Substitutions in a nanobody modelled against a MerR family regulator

The target was a MerR family transcriptional regulator from Pseudomonadota.

Target sequence: MPRYTLDQLESLTGLPRRTLRYYMQIGLVDRPIGETRAAYYTDRHLEQFLRVRRLSEEGVSLERIRNLMAGGDSPVPLAPARPGAVRVLSHVHVAPGLELQVDPEQARLSPAQLRHFVQEVINLLEKNLEHH

Starting nanobody, numbered sequentially rather than by an antibody scheme: QVQLVESGGGLVQAGGSLRLSCAASESFFSILSFGWFRQAPGPEREFVATINLERDTIYYRNSVKGRFTISRDNAKNTVYLQMNNMKPEDTAVYYCAAVGLDGSLDGLYYLYWGQGTQVTVSS

Predicted complex (target, then binder):
């Protein structure tokens, strides 16, 4: 497992050092492991910085980013399902012979977002059939 | 499945040169940055160089500045490490790394690693 310095994180994430420090100061990203000269960052810190960067790129407000990062819940679903786990899925008819199975909780889709996504899939299917 | 493939490792005499290449597979949707890391016998994989593709910013480990040059070819999704005036202390397995999107629907950046290439500098 590599150990990162702040400079290396700046290079890998494309975020300025001031921004990296700010995200840690306001609690969007964990503080480094260890103290002073022994302090280092891990793949988890890198993942947190990249996640905050991606959410910011998508126009998510700072307040919402804080809730997503600080809530204890991962924006990514919990551990992979084990044998015997129960899930609730949405089944969406797209066309004869074509159906989408969506886990709205893991996909993080609202009903409106799901409807929009389905329409784009239908549009894509129509485009592909025109080329055949 | 995204992949990074290193090449160009081998044996070189002290003072010699090698050029490493790292090709990112076409399945990457986008790449934010490339990095080169190395691991000598011991516990830690150490930073060597990075290039951020958005701003063309480049950082080097202090011990390799002036001897190593990172560069890229965006048309081929390839990054290079030109290593000149090599020293026995440069002996290591060199790893390519990339931060990027693999085209998955989760839309998140991840750090990906190559399998590594051995570089040996004889005295």
């Amino acid at each position: 497992m590599p150990r990162y310095t702040l400079d290396q994180l700046e290079s890998l994430t494309g975020l300025p050092r001031r921004t990296l420090r700010y995200y840690m100061q306001i609690g969007l990203v964990d503080r480094p492991i260890g103290e002073t000269r022994a302090a280092y960052y891990t793949d988890r810190h890198l993942e947190q910085f990249l996640r905050v960067r991606r959410l910011s790129e998508e126009g998510v407000s700072l307040e919402r980013i804080r809730n997503l990062m600080a809530g204890g819940d991962s924006p990514v679903p919990l551990a992979p399902a084990r044998p015997g786990a129960v899930r609730v899925l949405s089944h969406v008819h797209v066309a004869p012979g074509l159906e989408l199975q969506v886990d709205p909780e893991q996909a993080r889709l609202s009903p409106a977002q799901l409807r929009h996504f389905v329409q784009e899939v239908i549009n894509l299917l129509e485009k592909n059939l025109e080329h055949h | 499945q995204v992949q990074l493939v290193e090449s160009g490792g081998g044996l070189v005499q002290a003072g010699g040169s090698l050029r490493l290449s790292c090709a990112a597979s076409e399945s990457f949707f986008s790449i934010l940055s490339f990095g080169w890391f190395r691991q000598a016998p011991g516990p830690e994989r150490e930073f060597v160089a990075t290039i951020n593709l958005e701003r063309d910013t480049i950082y080097y480990r202090n011990s390799v500045k002036g001897r190593f040059t990172i560069s890229r070819d965006n048309a081929k999704n390839t990054v290079y490490l030109q290593m000149n005036n090599m020293k026995p202390e440069d002996t290591a397995v060199y790893y390519c790394a990339a931060v990027g999107l693999d085209g998955s629907l989760d839309g998140l950046y991840y750090l990906y690693w190559g399998q590594g290439t051995q570089v040996t500098v004889s005295s």

All structures and effects on binding were computed, not measured, and each outcome reflected a prediction of how good the interface was.

Val99Ile, in the binder's CDR3, ranked about level with the starting design, which remained the running best. Valine lay against target Leu12 and Leu50, and isoleucine kept both contacts while also reaching target Leu46. This leucine patch had room for the extra carbon, but the added contact brought no predicted gain.

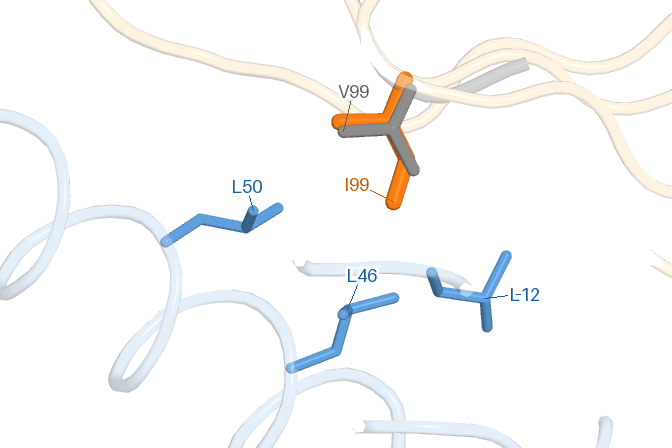
Val99Ile with target Leu12, Leu46 and Leu50, showing the old side chain in gray, the new one in orange and target residues in blue. Each close-up shows one of several predicted models, with close polar atoms joined by dashes; only those that persist from model to model count as bonds in the text.

Leu32Val/Tyr59Gly/Tyr109Leu left predicted binding about the same and was not kept. In CDR1, Val32 still touched target Arg53, while Gly59 in CDR2 gave up the tyrosine's contact with target Ser11. Binder Leu109 retained target Leu50 and Arg53 but lost Arg54 and the hydrogen bond to Glu57. The pose moved and binder Leu108 settled against target Arg54, which may have offset those losses.

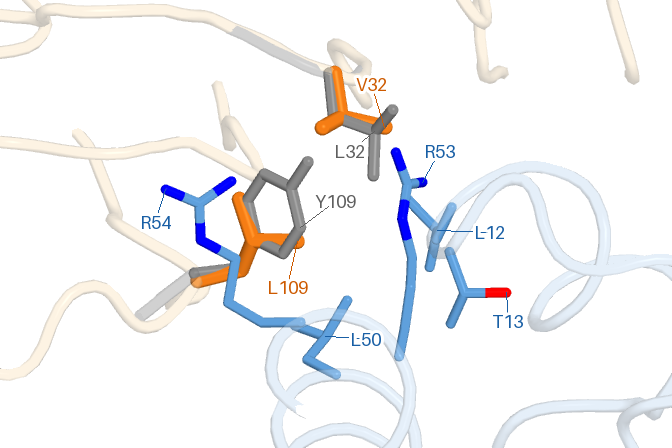
Tyr109Leu and Leu32Val near target Leu50, Arg53 and Arg54, with the old binder superimposed on the new pose.

Tyr59Asn/Gly107Phe/Tyr109Lys ranked far lower than the running best. Binder Tyr59 had touched target Ser11, the Gly107 backbone had hydrogen-bonded to target Arg54, and Tyr109 had spanned target Leu50, Arg53, Arg54 and Glu57. The mutant could not be placed reliably, so its contacts were unknown. Lysine may have been repelled by the two arginines, or phenylalanine may have distorted the loop at the glycine.

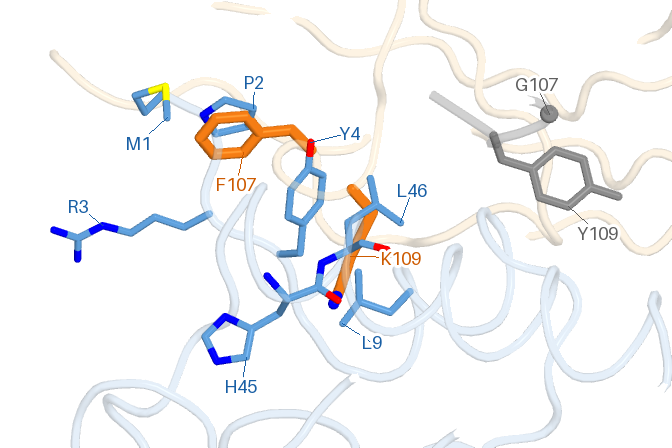
Tyr109Lys and Gly107Phe overlaid on the earlier pose, with target residues including Pro2, Arg3, Tyr4 and Leu46.

Tyr109Phe made no appreciable difference to the ranking, and the starting design stayed in place. The ring still met target Leu50 and Arg54, but the contact with Arg53 and the hydrogen bond to Glu57 were gone. Binder Leu108 again picked up target Arg54. The tyrosine hydroxyl therefore seemed dispensable, with nonpolar packing probably the more useful part of this side chain's role.

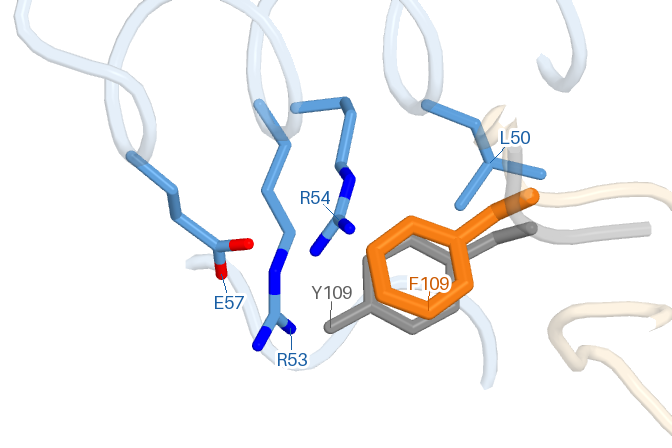
Tyr109Phe among target Leu50, Arg53, Arg54 and Glu57.

Leu32Gly/Ser33Ala/Leu101Ser was predicted to diminish binding sharply. Binder Leu32 and Leu101 had rested on target Arg53 and Arg54, respectively, and Ser33 had hydrogen-bonded to the backbone of target Leu12. No dependable pose emerged for the mutant. Arginine offers a stretch of nonpolar chain for leucine to lie along, so losing both leucines and the serine hydroxyl plausibly removed several supports at once.

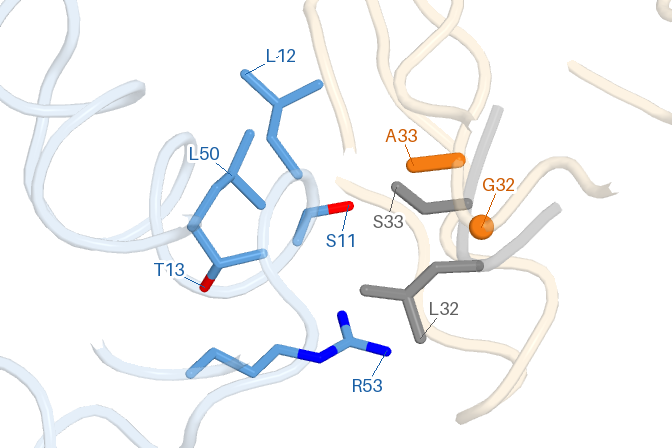
Ser33Ala and Leu32Gly beside target Ser11, Leu12, Thr13, Leu50 and Arg53.

Ser33Glu alone gave a large predicted loss. Serine had sat against target Leu12 and bonded to its backbone, whereas the glutamate mutant had no trustworthy placement. A longer, charged side chain probably could not fit so close to the target's main chain, and a carboxylate cannot donate a hydrogen bond as a hydroxyl can.

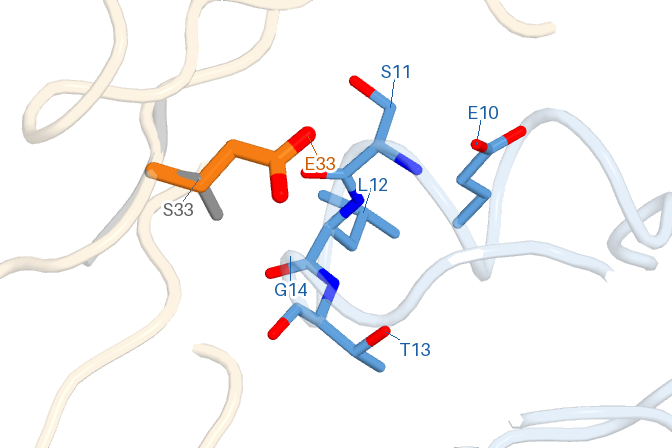
Ser33Glu overlaid on the earlier pose, beside the target stretch from Glu10 to Gly14.

Leu111Ile, in CDR3, was predicted to boost binding and became the running best. Both side chains contacted target Leu46, so the contacts did not explain the gain. Isoleucine branches nearer the backbone and might have fitted that leucine more snugly or steadied the end of the loop.

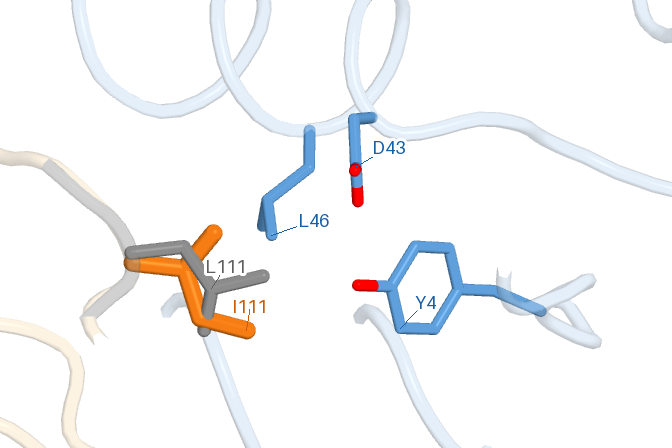
Leu111Ile near target Tyr4, Asp43 and Leu46, with the old binder superimposed on the new pose.

Glu54Tyr/Asp106Ser/Leu108Tyr, built on the Ile111 design, ranked far lower. In CDR2, Glu54 had formed a salt bridge with target Arg53, and tyrosine found no lasting contact in its place. Binder position 106 stayed off the target. Binder Tyr108 lay against target Arg51 and Arg54, which leucine had only grazed, and binder Arg55 gained contacts with target Gly14 and Pro16. The broken salt bridge was a likely contributor to a loss that this extra packing did not prevent.

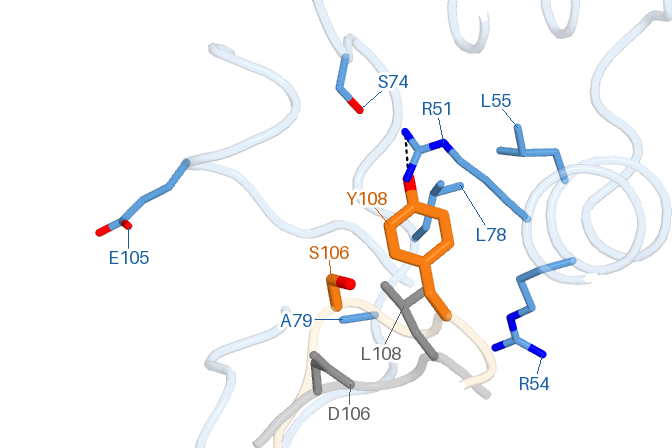
Leu108Tyr and Asp106Ser with target residues including Arg51, Arg54 and Leu55.

Val99Ile/Leu105Arg/Asp106Gly was predicted to bind worse than the running best. Ile99 again added target Leu46 to Leu12 and Leu50, while binder positions 105 and 106 had no stable target contact before or after. Binder Arg55 gained target Gly14, and binder Asn52 lost its packing against target Ser11. The contacts gave no clear cause, although a more positive CDR3 might have been a poor match for the arginine-rich target helix.

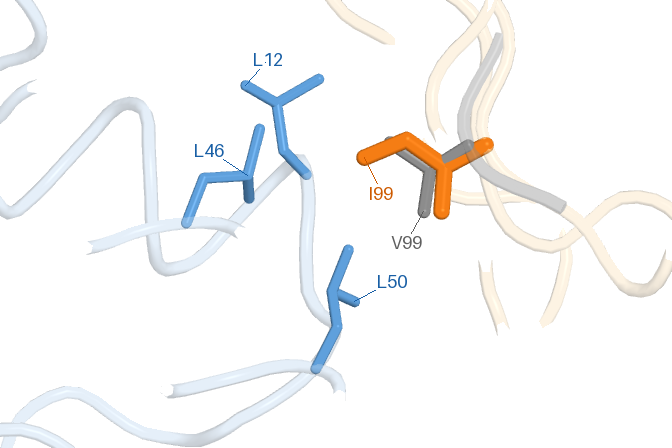
Val99Ile beside target Leu12, Leu46 and Leu50.

With Asp106Gln/Tyr109His/Ile111Trp, the predicted loss was large. Binder Asp106 had made no persistent contact, but Tyr109 had covered the target helix from Leu50 to Glu57, and Ile111 had met target Leu46. The mutant's pose was too uncertain to read. Tryptophan may have been too bulky at 111, or histidine too polar at 109, where phenylalanine and leucine had been tolerated.

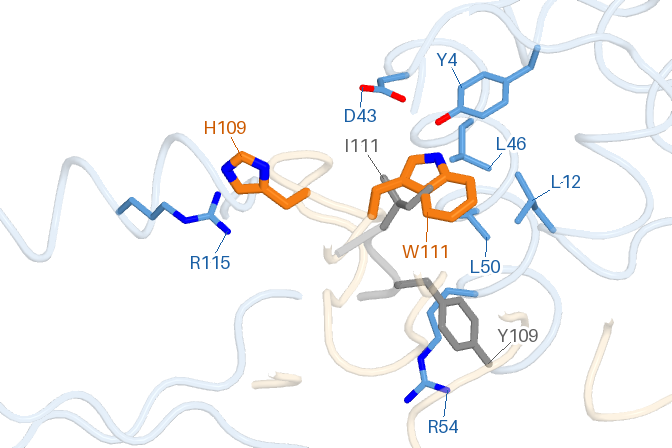
Tyr109His and Ile111Trp overlaid on the earlier pose, with target residues including Tyr4, Leu46, Leu50 and Arg54.

Leu105Gln ranked about even with the running best and was not carried forward. Neither side chain engaged the target steadily, although the pose shifted and binder Arg45 came against target Pro2. The binder apparently did not need a large nonpolar residue at 105.

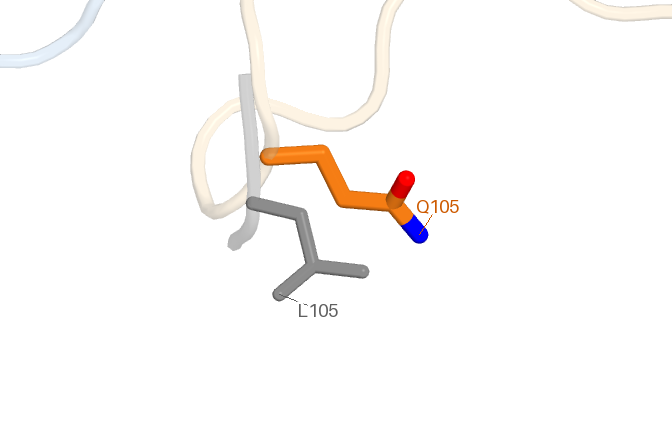
Leu105Gln, with the old binder superimposed on the new pose and no target residue near enough to draw.

Leu32Gln/Asp106Glu/Tyr110Asn was predicted to bind far worse. Binder Leu32 had leaned on target Arg53, Tyr110 had only brushed target Leu50, and Asp106 had lacked a steady partner. The mutant gave no reliable complex for comparison. A polar residue at 32 may have weakened packing that valine could preserve, or Tyr110 may have helped to shape CDR3.

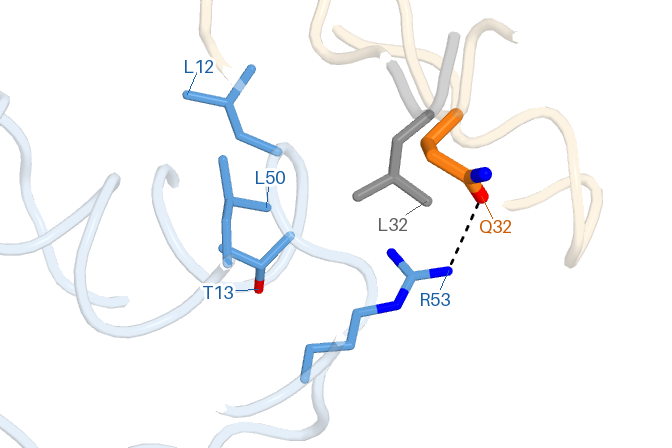
Leu32Gln near target Leu12, Thr13, Leu50 and Arg53.

Glu54Tyr by itself ranked lower than the running best. The salt bridge to target Arg53 disappeared, and the tyrosine did not settle on the target. Binder Arg55 formed a salt bridge with target Glu10 and touched Gly14, but this evidently did not compensate. The result supported a role for the acid at 54. Because the loss was milder than with Glu54Tyr/Asp106Ser/Leu108Tyr, one or both of the other substitutions had probably added to that mutant's decline.

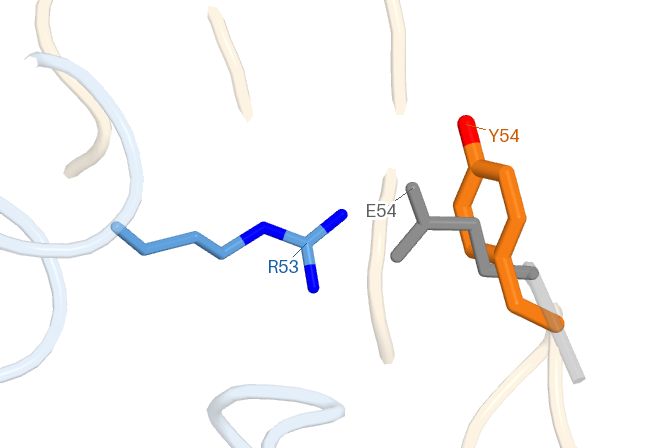
Glu54Tyr beside target Arg53.

Tyr59Asn/Val99Phe/Asp106Tyr was predicted to diminish binding greatly. In the running best, Tyr59 touched target Asp7, Val99 sat against target Leu12 and Leu50, and Asp106 held no regular contact. No convincing pose was found for the mutant. Phenylalanine may have overfilled the leucine patch, but its effect could not be separated from those of the other substitutions.

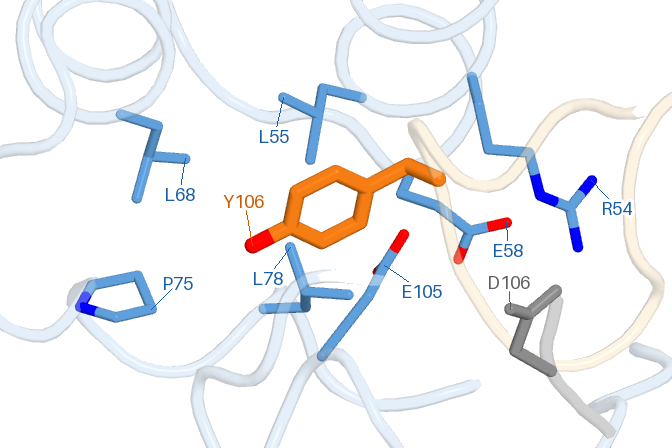
Asp106Tyr overlaid on the earlier pose, with target residues including Arg54, Leu55 and Glu58.

Arg55Met/Leu105Ala/Leu108Met ranked higher, and all three substitutions joined Ile111 in the running best. Binder Met108 lay against target Arg51 and Arg54, which leucine had scarcely reached. Binder Met55 lost the arginine's faint contact with target Gly14, and position 105 remained off the target. Flexible, unbranched methionine could plausibly follow the nonpolar stems of the two arginines. It was not tested alone, however, and Tyr108 had reached the same residues in a much lower-ranked mutant, so the gain could be assigned only to the combination.

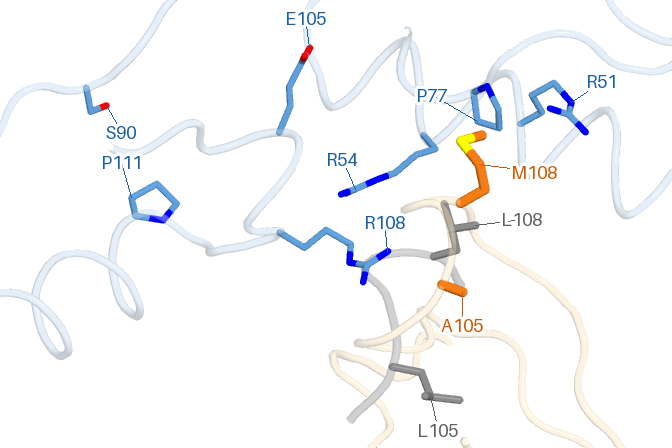
Leu108Met and Leu105Ala with target residues including Arg51, Arg54 and Pro77.

Val99Ile, on this new background, gave a predicted loss and was not kept. As before, isoleucine added target Leu46 to the valine's contacts with Leu12 and Leu50. This time the pose shifted, and binder Leu32 touched target Thr13. Since the same substitution had been neutral in the starting design, its cost probably depended on the intervening changes, perhaps because binder Ile111 also bore on target Leu46.

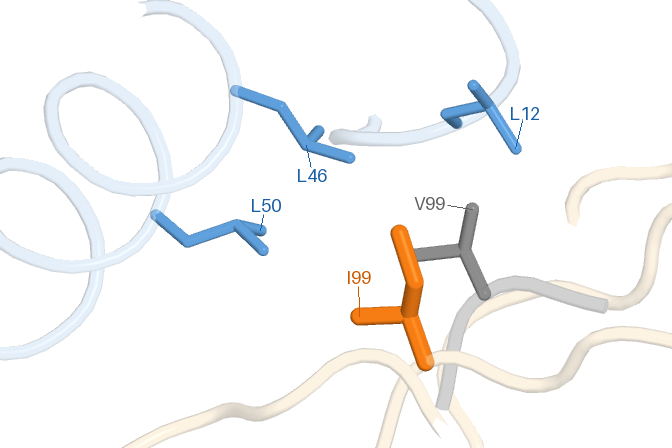
Val99Ile with target Leu12, Leu46 and Leu50.

The best design overall carried Arg55Met/Leu105Ala/Leu108Met/Leu111Ile. It ranked far higher than the start, and its interface was predicted with confidence.

Final sequence: QVQLVESGGGLVQAGGSLRLSCAASESFFSILSFGWFRQAPGPEREFVATINLEMDTIYYRNSVKGRFTISRDNAKNTVYLQMNNMKPEDTAVYYCAAVGLDGSADGMYYIYWGQGTQVTVSS

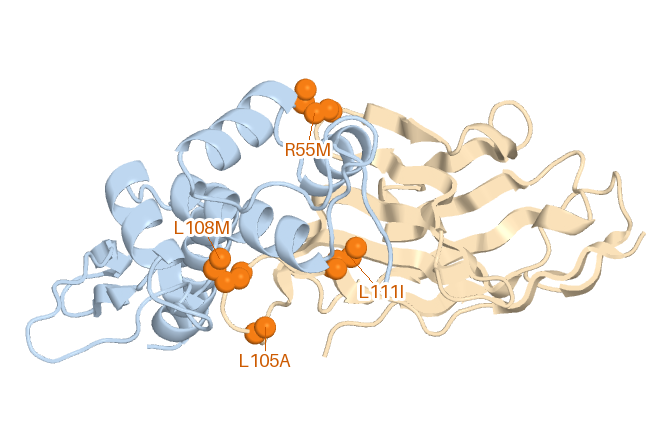
The whole final complex, with the target in pale blue, the binder in pale orange and side chains that differ from the start as orange spheres.

The predictions favored a binder that covered target Leu12, Leu46 and Leu50 with compact aliphatic side chains, Val99 and Ile111. Beside them, binder Ser33, Thr50 and Asn52 supplied small polar groups for hydrogen bonds to target Ser11 and Leu12. Along the target's Arg51, Arg53 and Arg54, the favored arrangement combined an acid at binder position 54, a backbone hydrogen bond from Gly107, and nonpolar packing from Leu32, Leu101, Met108 and Tyr109, whose hydroxyl appeared optional. Framework residues Phe37, Glu44, Phe47 and Trp113 met the target's N-terminal segment but were never varied.

The clearest things to avoid, from single substitutions, were glutamate at binder position 33, tyrosine in place of the acid at 54 and, in the final background, isoleucine at 99. Combined mutants argued more tentatively against large aromatics at 99, 107 or 111, polar or basic replacements at 32 or 109, and removing both Leu32 and Leu101. Every mutant that replaced Asp106 also ranked lower, though none changed it alone. Overall, the predictions favored a close fit on the leucine patch with the neighboring polar anchors intact, and extra contacts alone did not ensure a higher rank.